# Substitutions in a minibinder against a Moorena ATP-grasp domain protein

The target is an ATP-grasp domain protein from Moorena.

Target sequence: MFSSDGTIPVLNCQEINEICTNKYKTFQLFSDYSPQTYLVNTKEEFIEALKTIPGQYKVVKPVDGLEARNVHIGDDEFLKKQHCPYPFLVQEFLDSRSGIPGIVDGVHDFRVALLNGEILHSIVRTPASGKLVASVTEGGEMRVVEIELIPSTVLELVEQIEKHMVQYGNRFYGIDIALVNGQPKIIELNSRVSIWDNQQHEVFASTKRKLAEVLVAL

Starting binder sequence: MKPDDLFFYASGGKIVIARELDEDTALVYDAKKGRVVKVPEEDADRYRQRIITAEEALRIMDALQAV

The two are predicted to dock like this:
Amino acid sequence: MFSSDGTIPVLNCQEINEICTNKYKTFQLFSDYSPQTYLVNTKEEFIEALKTIPGQYKVVKPVDGLEARNVHIGDDEFLKKQHCPYPFLVQEFLDSRSGIPGIVDGVHDFRVALLNGEILHSIVRTPASGKLVASVTEGGEMRVVEIELIPSTVLELVEQIEKHMVQYGNRFYGIDIALVNGQPKIIELNSRVSIWDNQQHEVFASTKRKLAEVLVAL
Amino acid sequence: MKPDDLFFYASGGKIVIARELDEDTALVYDAKKGRVVKVPEEDADRYRQRIITAEEALRIMDALQAV
């Protein structure tokens, strides 16, 4: 391999980083496990997307995930009042209120962290009171879920994503998942995976050790 | 409770282990100074070093997270 100075991103390569950061590409590539997602280039397309997408609440977000600002969640009238530069995405809201049996009773975000096809840890995040999405940064809570407790429907989704991702070689990425009435849906793919410290849970030390082993074998 | 987002570069048998600090900055281990330094994210790949053992890599990861 030869480049301008020979430095390239690893864990993950450029192709995986693009799949994760271009949110339209994410949801088109994995459409069988994705919320309905429309790329809209005009106001007319925006209005048509709102009429087509099911549910009271919908999501408006930028195509480029590195520009996480301007994500809006609301009903059609609220969303029509937001000022979003075209093009942007209009997407089905993933209503996870039915929870995950044995794990969480309500709104959630279930994350698995994968290294070369192995799930190294999984967590569930729950929202601050009154929030529609789970975020630890906005006062939500995080809990480690033991690997043996991961629902089989989540494992099936992971397997399908991995069928595509294995071609890119060494990879360390996260999948954020919501169960919508028992059906797993992709919230997001993450090319940079959060690792909490050992005082939060020993599994993060194990994640770091396995990651270190892969890094030195590159 | 704030997690650490790690990211990595490689070049010719050398690697960078970096921690995202905010939108524009990262923490990297500066082998010449023997300590963690804060740098613009676009400069992180300049801190690549030869890391031979998993224990070395783990020590760097732990050092980045301790800041």

All structures and binding effects described here are computed predictions, not measurements.

1. The first variant makes the substitutions M61A and Q65F in the binder's second helix. M61 rests against target K208, L211 and A212, while Q65 hydrogen-bonds to target K208 and the I195 backbone. Predicted binding is much weaker than for the starting design, which remains the current lead. The binder shifts, and both new residues touch target W196 instead. Lost packing and lost hydrogen bonds may both contribute.

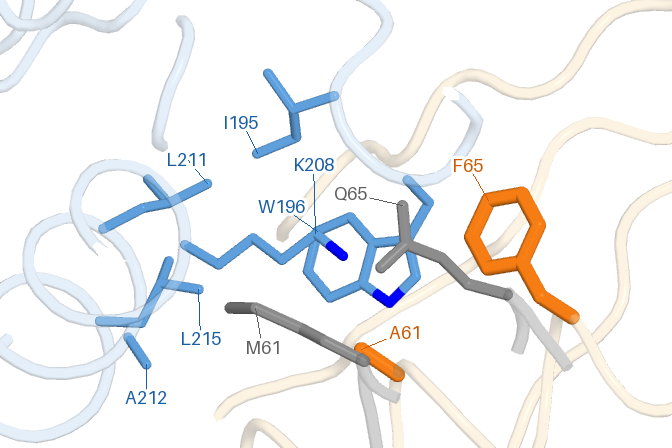
M61A and Q65F near target W196, K208 and L211, with old side chains gray, new ones orange and target residues blue. In every panel, a dashed line is a polar contact in that particular model; the text follows the consensus of the predictions, so the two can differ.

2. L6Q, I15A and E20R alter the binder's first two strands. L6 grazes target R192, V193 and I195, I15 contacts target L215, and E20 forms a salt bridge with target R192. The combination is computed to be strongly unfavorable. In a shifted pose, Q6 hydrogen-bonds to target W196, but A15 loses its hydrophobic contact and R20 sits near target R192, probably turning attraction into repulsion.

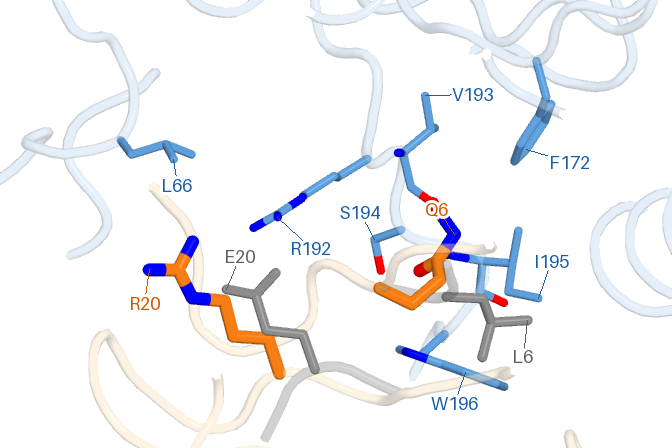
L6Q and E20R with target R192, I195 and W196.

3. F8K and A10L change binder residues whose backbones pair with target V10 and I8, respectively. The F8 ring also lies among target V10, L11, L211 and L215. This variant greatly underperforms in silico. The binder moves, K8 only brushes target L11, and L10 has no lasting contact. A charged lysine probably suits this hydrophobic patch poorly, though the leucine may share the blame.

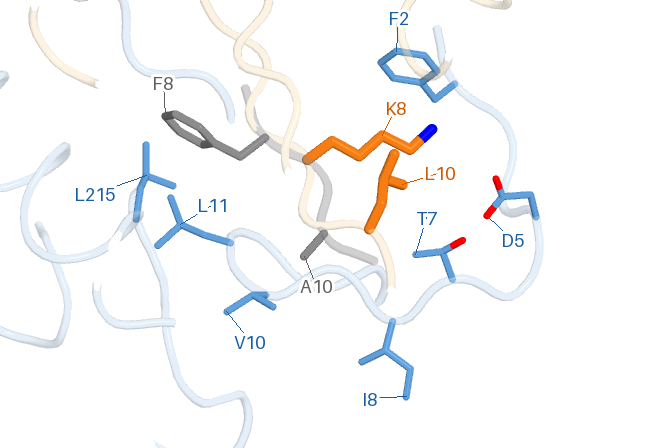
F8K and A10L with target I8, V10, L11 and L215.

4. F8K is now paired with L58R. Binder F8 occupies the hydrophobic patch, and L58 lies against target K208 and R209. The variant is expected to be a much weaker binder. No reliable pose emerges, so its contacts are unknown. Burying a charge and placing arginine beside basic target residues are both plausible costs.

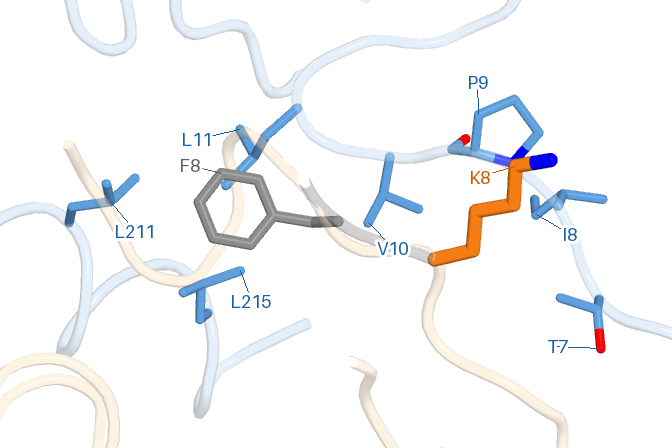
F8K laid onto the earlier design's pose, near target V10, L11, L211 and L215.

5. This variant combines P3A, D4N, A10Q and I17F. P3 touches target S194 and W196, D4 and A10 make backbone hydrogen bonds to target I195 and I8, and I17 meets target L215. Predicted binding is weaker. As the pose shifts, A3 and N4 disengage, Q10 bonds to the target backbone at P9 and L11, and F17 still reaches target L215. The new bonds apparently do not make up for those lost.

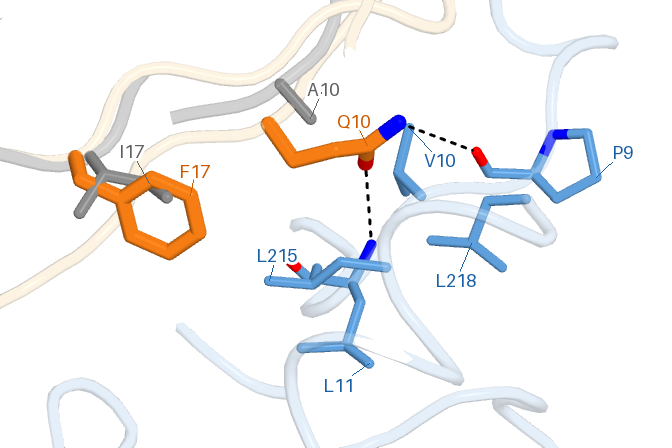
A10Q and I17F near target P9, L11 and L215, with the old binder laid onto the new pose.

6. M1L, F7M, F8Y and S11F are made together. Binder M1 contacts target W196 and Q200, F7 meets target R192, F8 fills the hydrophobic patch, and S11 touches target T7. The set is computed to be highly unfavorable. The binder shifts, L1 disengages, M7 keeps its partner, and F11 meets target F2. Y8 stays in the patch but loses the backbone bond to target V10, perhaps because its hydroxyl is hard to accommodate.

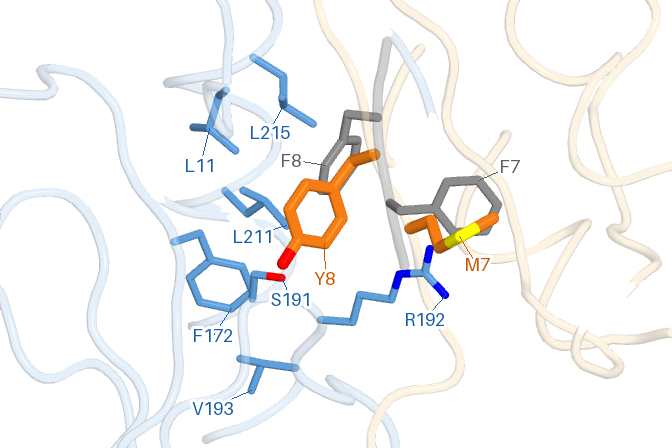
F8Y and F7M with target L11, F172, R192 and L211.

7. I15V and Q65D shorten two binder side chains. I15 contacts target L215, and Q65 bridges target I195 and K208 through hydrogen bonds. The variant underperforms in silico. In the shifted pose, V15 scarcely reaches target L215, while D65 touches target W196 and forms a salt bridge with K208 but loses the I195 bond. Reach may matter at either position.

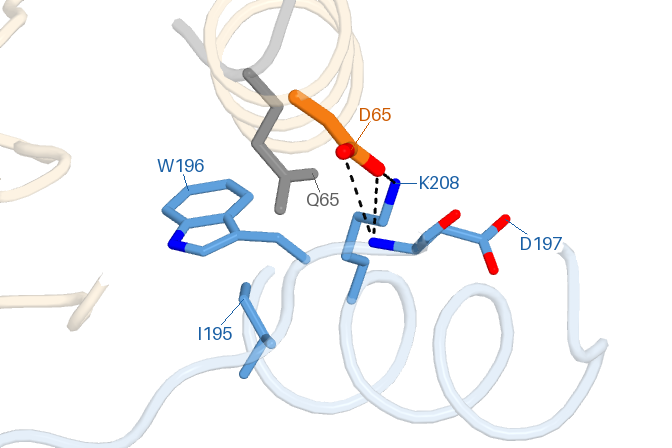
Q65D with target I195, W196 and K208.

8. The substitutions here are P3L, I51V, M61Y and D62E. P3 lies against target S194 and W196, I51 skims target V216, M61 contacts target K208, L211 and A212, and D62 pairs with the charge of target K208. Predicted binding is far weaker, and the binder cannot be placed with confidence. A tyrosine hydroxyl facing nonpolar residues is one possible cause, but no substitution is isolated.

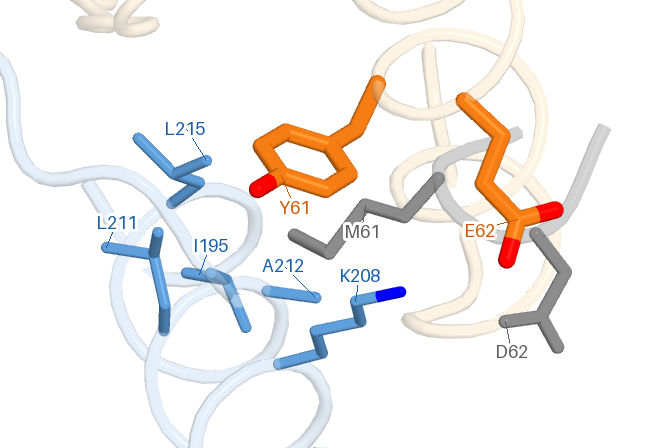
M61Y and D62E with target K208, L211 and A212.

9. D5S and E20Q each remove a negative charge from the binder. D5 hydrogen-bonds to target S194, and E20 forms a salt bridge with target R192. The pair is computed to be favorable, and this variant becomes the current lead. S5 lies against target R192 and V193 and bonds to the R192 backbone, while Q20 hydrogen-bonds to the same arginine. Neutral polar partners may suffice because binder E41 still offsets its charge.

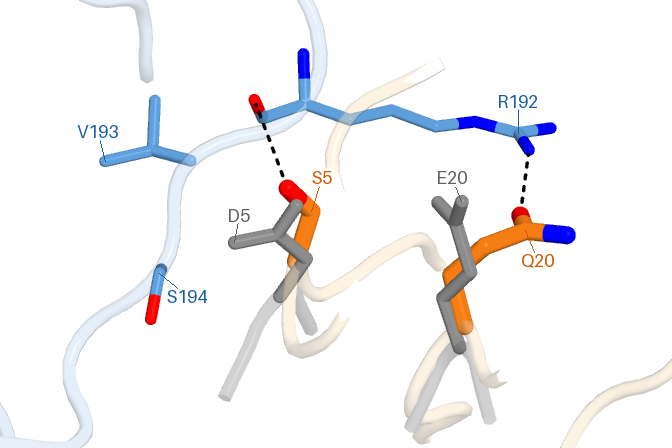
D5S and E20Q with target R192, V193 and S194.

10. The current lead receives S5T, E23T and A54V. S5 engages target R192 and V193, E23 lightly touches target R69, and A54 sits against target A212 and E213. Predicted binding is essentially unchanged, so the substitutions are not kept. T5 adds contact with target S194 but loses its hydrogen bond, T23 has no stable partner, and V54 extends to target R209. Small gains and losses may cancel.

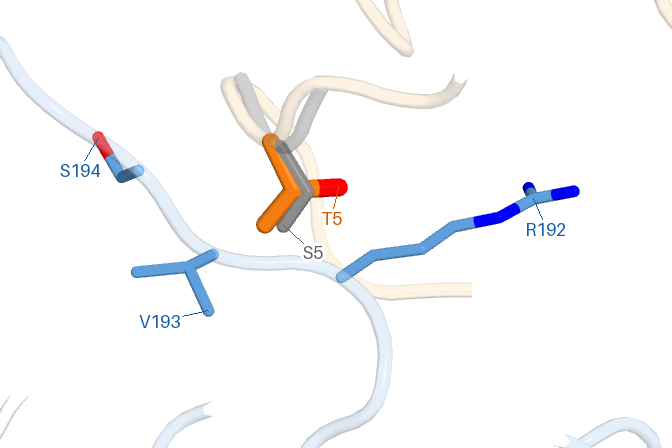
S5T with target R192, V193 and S194.

11. F7W, E41Q and D45E are tested together. F7 leans on target R192, E41 forms a salt bridge with it, and D45 touches target T7. The variant is expected to be a weaker binder. W7 keeps its contact, Q41 offers only a hydrogen bond, and E45 bonds to target S4. Losing the salt bridge may be costly, as may the accompanying separation of binder F8 from target V10.

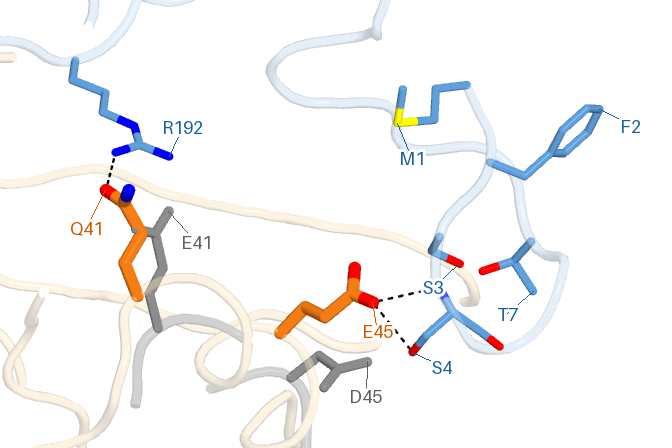
D45E and E41Q with target S4, T7 and R192.

12. This variant carries L6V, M61F and Q65E. In the current lead, L6 pairs with the target V193 backbone and touches I195 and W196. M61 meets target K208 and A212, and Q65 touches target W196 and hydrogen-bonds to K208. The variant outperforms in silico and becomes the current lead. V6 preserves the old contacts, while F61 also reaches target I195, L211 and L215. E65 forms a salt bridge with target K208 and bonds to the D197 backbone. Fuller hydrophobic packing and charge pairing probably help, though their shares cannot be separated.

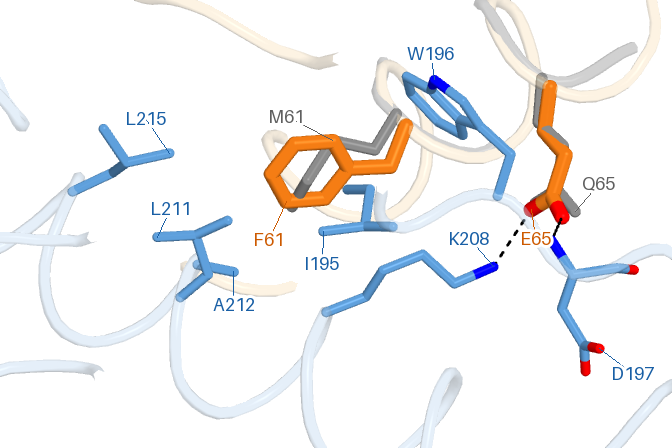
M61F and Q65E with target I195, D197, K208, L211 and L215.

13. F8Y, I15D and L58F change three nonpolar binder residues. F8 sits in the hydrophobic patch, I15 adjoins target L215, and L58 contacts target K208, R209 and A212. Predicted binding is much weaker, with no dependable pose. A hydroxyl and a carboxylate near target L215 would plausibly be expensive to strip of water.

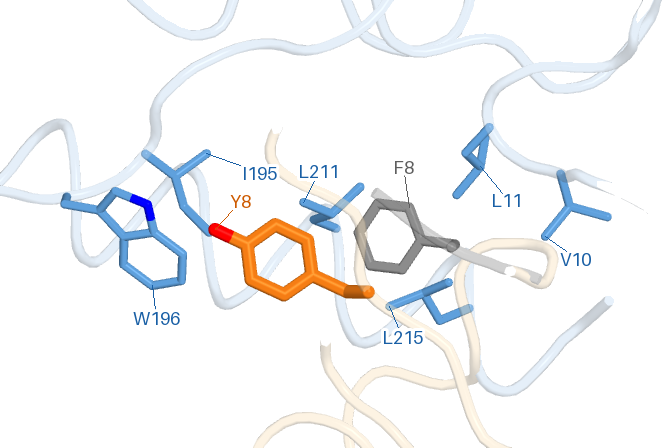
F8Y laid onto the earlier design's pose, near target V10, L11, L211 and L215.

14. V6L restores leucine and F8A removes a ring. V6 pairs with the target V193 backbone, while F8 pairs with target V10 and fills the patch beside it. The combination is computed to be unfavorable. The binder shifts, L6 pairs with target I195 instead, and A8 only grazes target L211 and L215. Alanine is probably too small to anchor the strand.

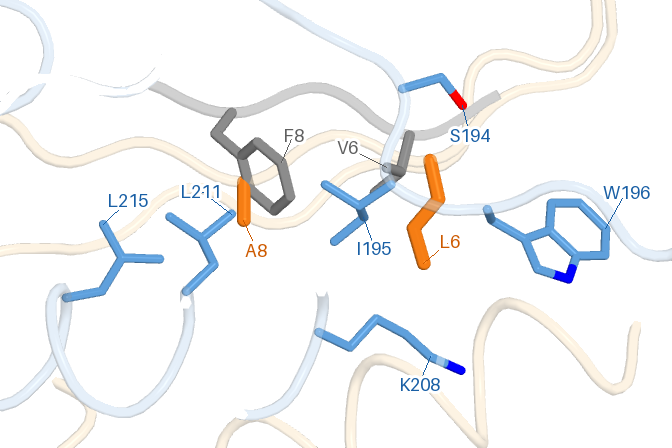
V6L and F8A near target I195, L211 and L215, with the old binder laid onto the new pose.

15. D4G, Y9K, I52T and A54V are combined. D4 hydrogen-bonds to target S194 and W196, Y9 covers target T7, I8 and P9, I52 brushes target V216, and A54 meets target A212 and E213. Predicted binding is stronger, making this the current lead. G4 keeps the bond to target S194, K9 retains target T7 and I8, T52 remains peripheral, and V54 adds target R209. Binder M1 now settles against target M142, S194 and I195, perhaps helped by glycine's flexibility. A54V also appears in the neutral variant 10, so its contribution is uncertain.

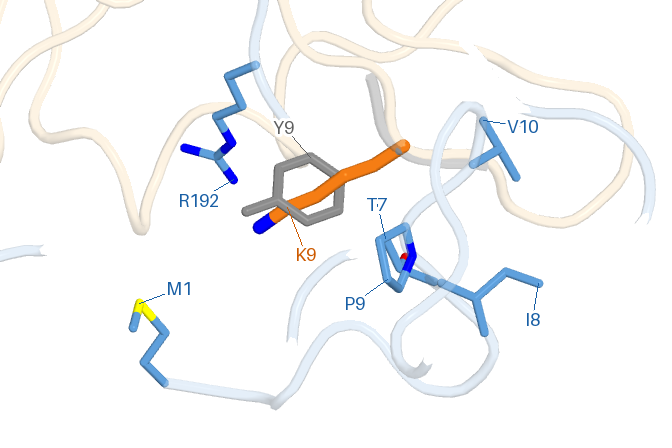
Y9K with target T7, I8 and P9.

16. Q20Y and E41D alter partners of target R192, which Q20 holds by a hydrogen bond and E41 by a salt bridge. The variant underperforms in silico. D41 keeps the salt bridge, but Y20 only rests against the arginine, and binder F8 loses its pairing with target V10. The geometry around the arginine seems to matter as well as charge.

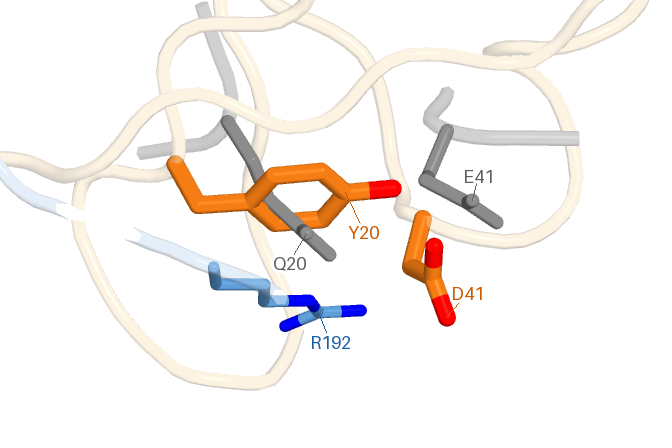
Q20Y and E41D with target R192.

17. R19Q and I51A replace a binder arginine lying against target W196 and an isoleucine just touching target V216. The variant is expected to be a far weaker binder. Both new residues keep those contacts, although binder M1 leaves target M142, S194 and I195. The contacts at the substituted positions do not explain so large an effect.

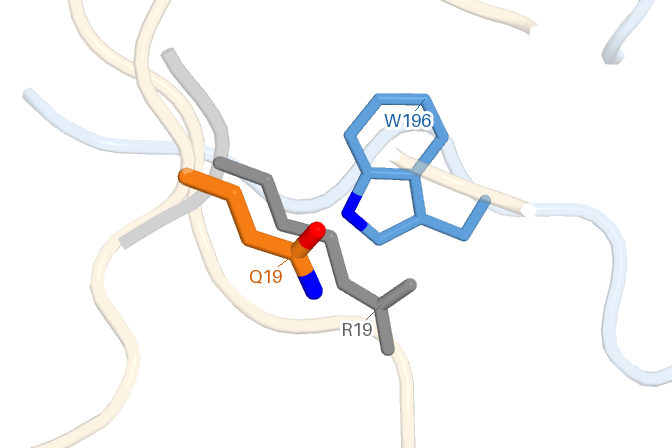
R19Q with target W196.

18. This variant joins R19E, Q20F, F61Y and E65D. R19 touches target W196, Q20 bonds to target R192, F61 spans the target surface from I195 to L215, and E65 links target D197 and K208. The set is computed to be strongly unfavorable. In a different pose, E19 forms a salt bridge with target R192, F20 meets target F2, Y61 bonds to the target V193 backbone, and D65 loses its salt bridge. The new polar groups may favor a competing, poorer arrangement.

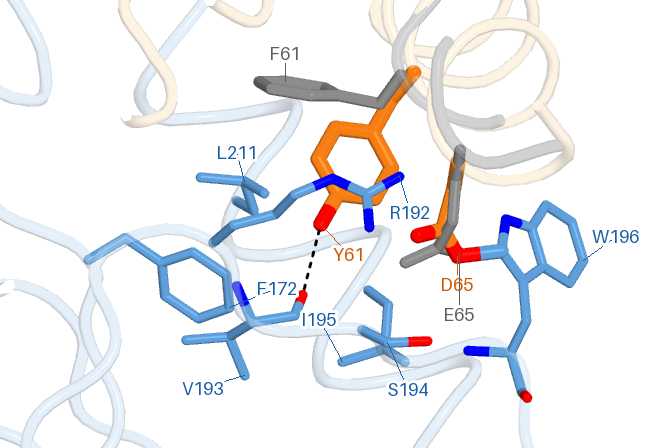
F61Y and E65D near target V193, I195 and L211, with the old binder laid onto the new pose.

The best design is variant 15, which carries D4G, D5S, L6V, Y9K, E20Q, I52T, A54V, M61F and Q65E. Its predicted binding is far stronger than that of the starting design, and its interface is modelled with confidence.

Final binder sequence: MKPGSVFFKASGGKIVIARQLDEDTALVYDAKKGRVVKVPEEDADRYRQRITTVEEALRIFDALEAV

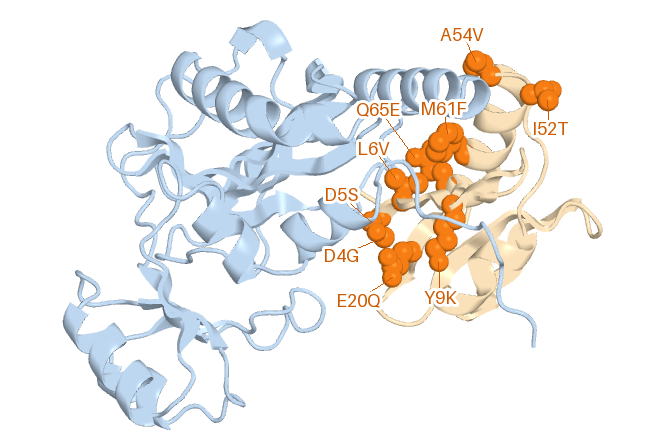
The final complex, with the target pale blue, the binder pale orange and side chains that differ from the start as orange spheres.

The predictions favor a binder whose first strand pairs with the target backbone at I8, V10 and V193 and whose nonpolar side chains cover target L11, I195, L211 and L215. Phenylalanines at binder positions 8 and 61 carry this packing, supported by V6, a small A10, I15, I17 and L58. Every variant with tyrosine or alanine at 8 or 61, lysine at 8, a larger residue at 10 or a smaller one at 15 fares worse, although each also carries other substitutions.

Around this core, the predictions favor polar groups with suitable reach: binder S5, Q20 and E41 for target R192, and glutamate rather than aspartate at 65 for target K208. They also favor keeping binder R19 beside target W196, leaving binder I51 intact, and having an N-terminal loop that lets binder M1 lie against the target. They disfavor new positive charge facing target R192 or K208, aromatic residues at binder position 20, and changes that pull binder F8 away from target V10.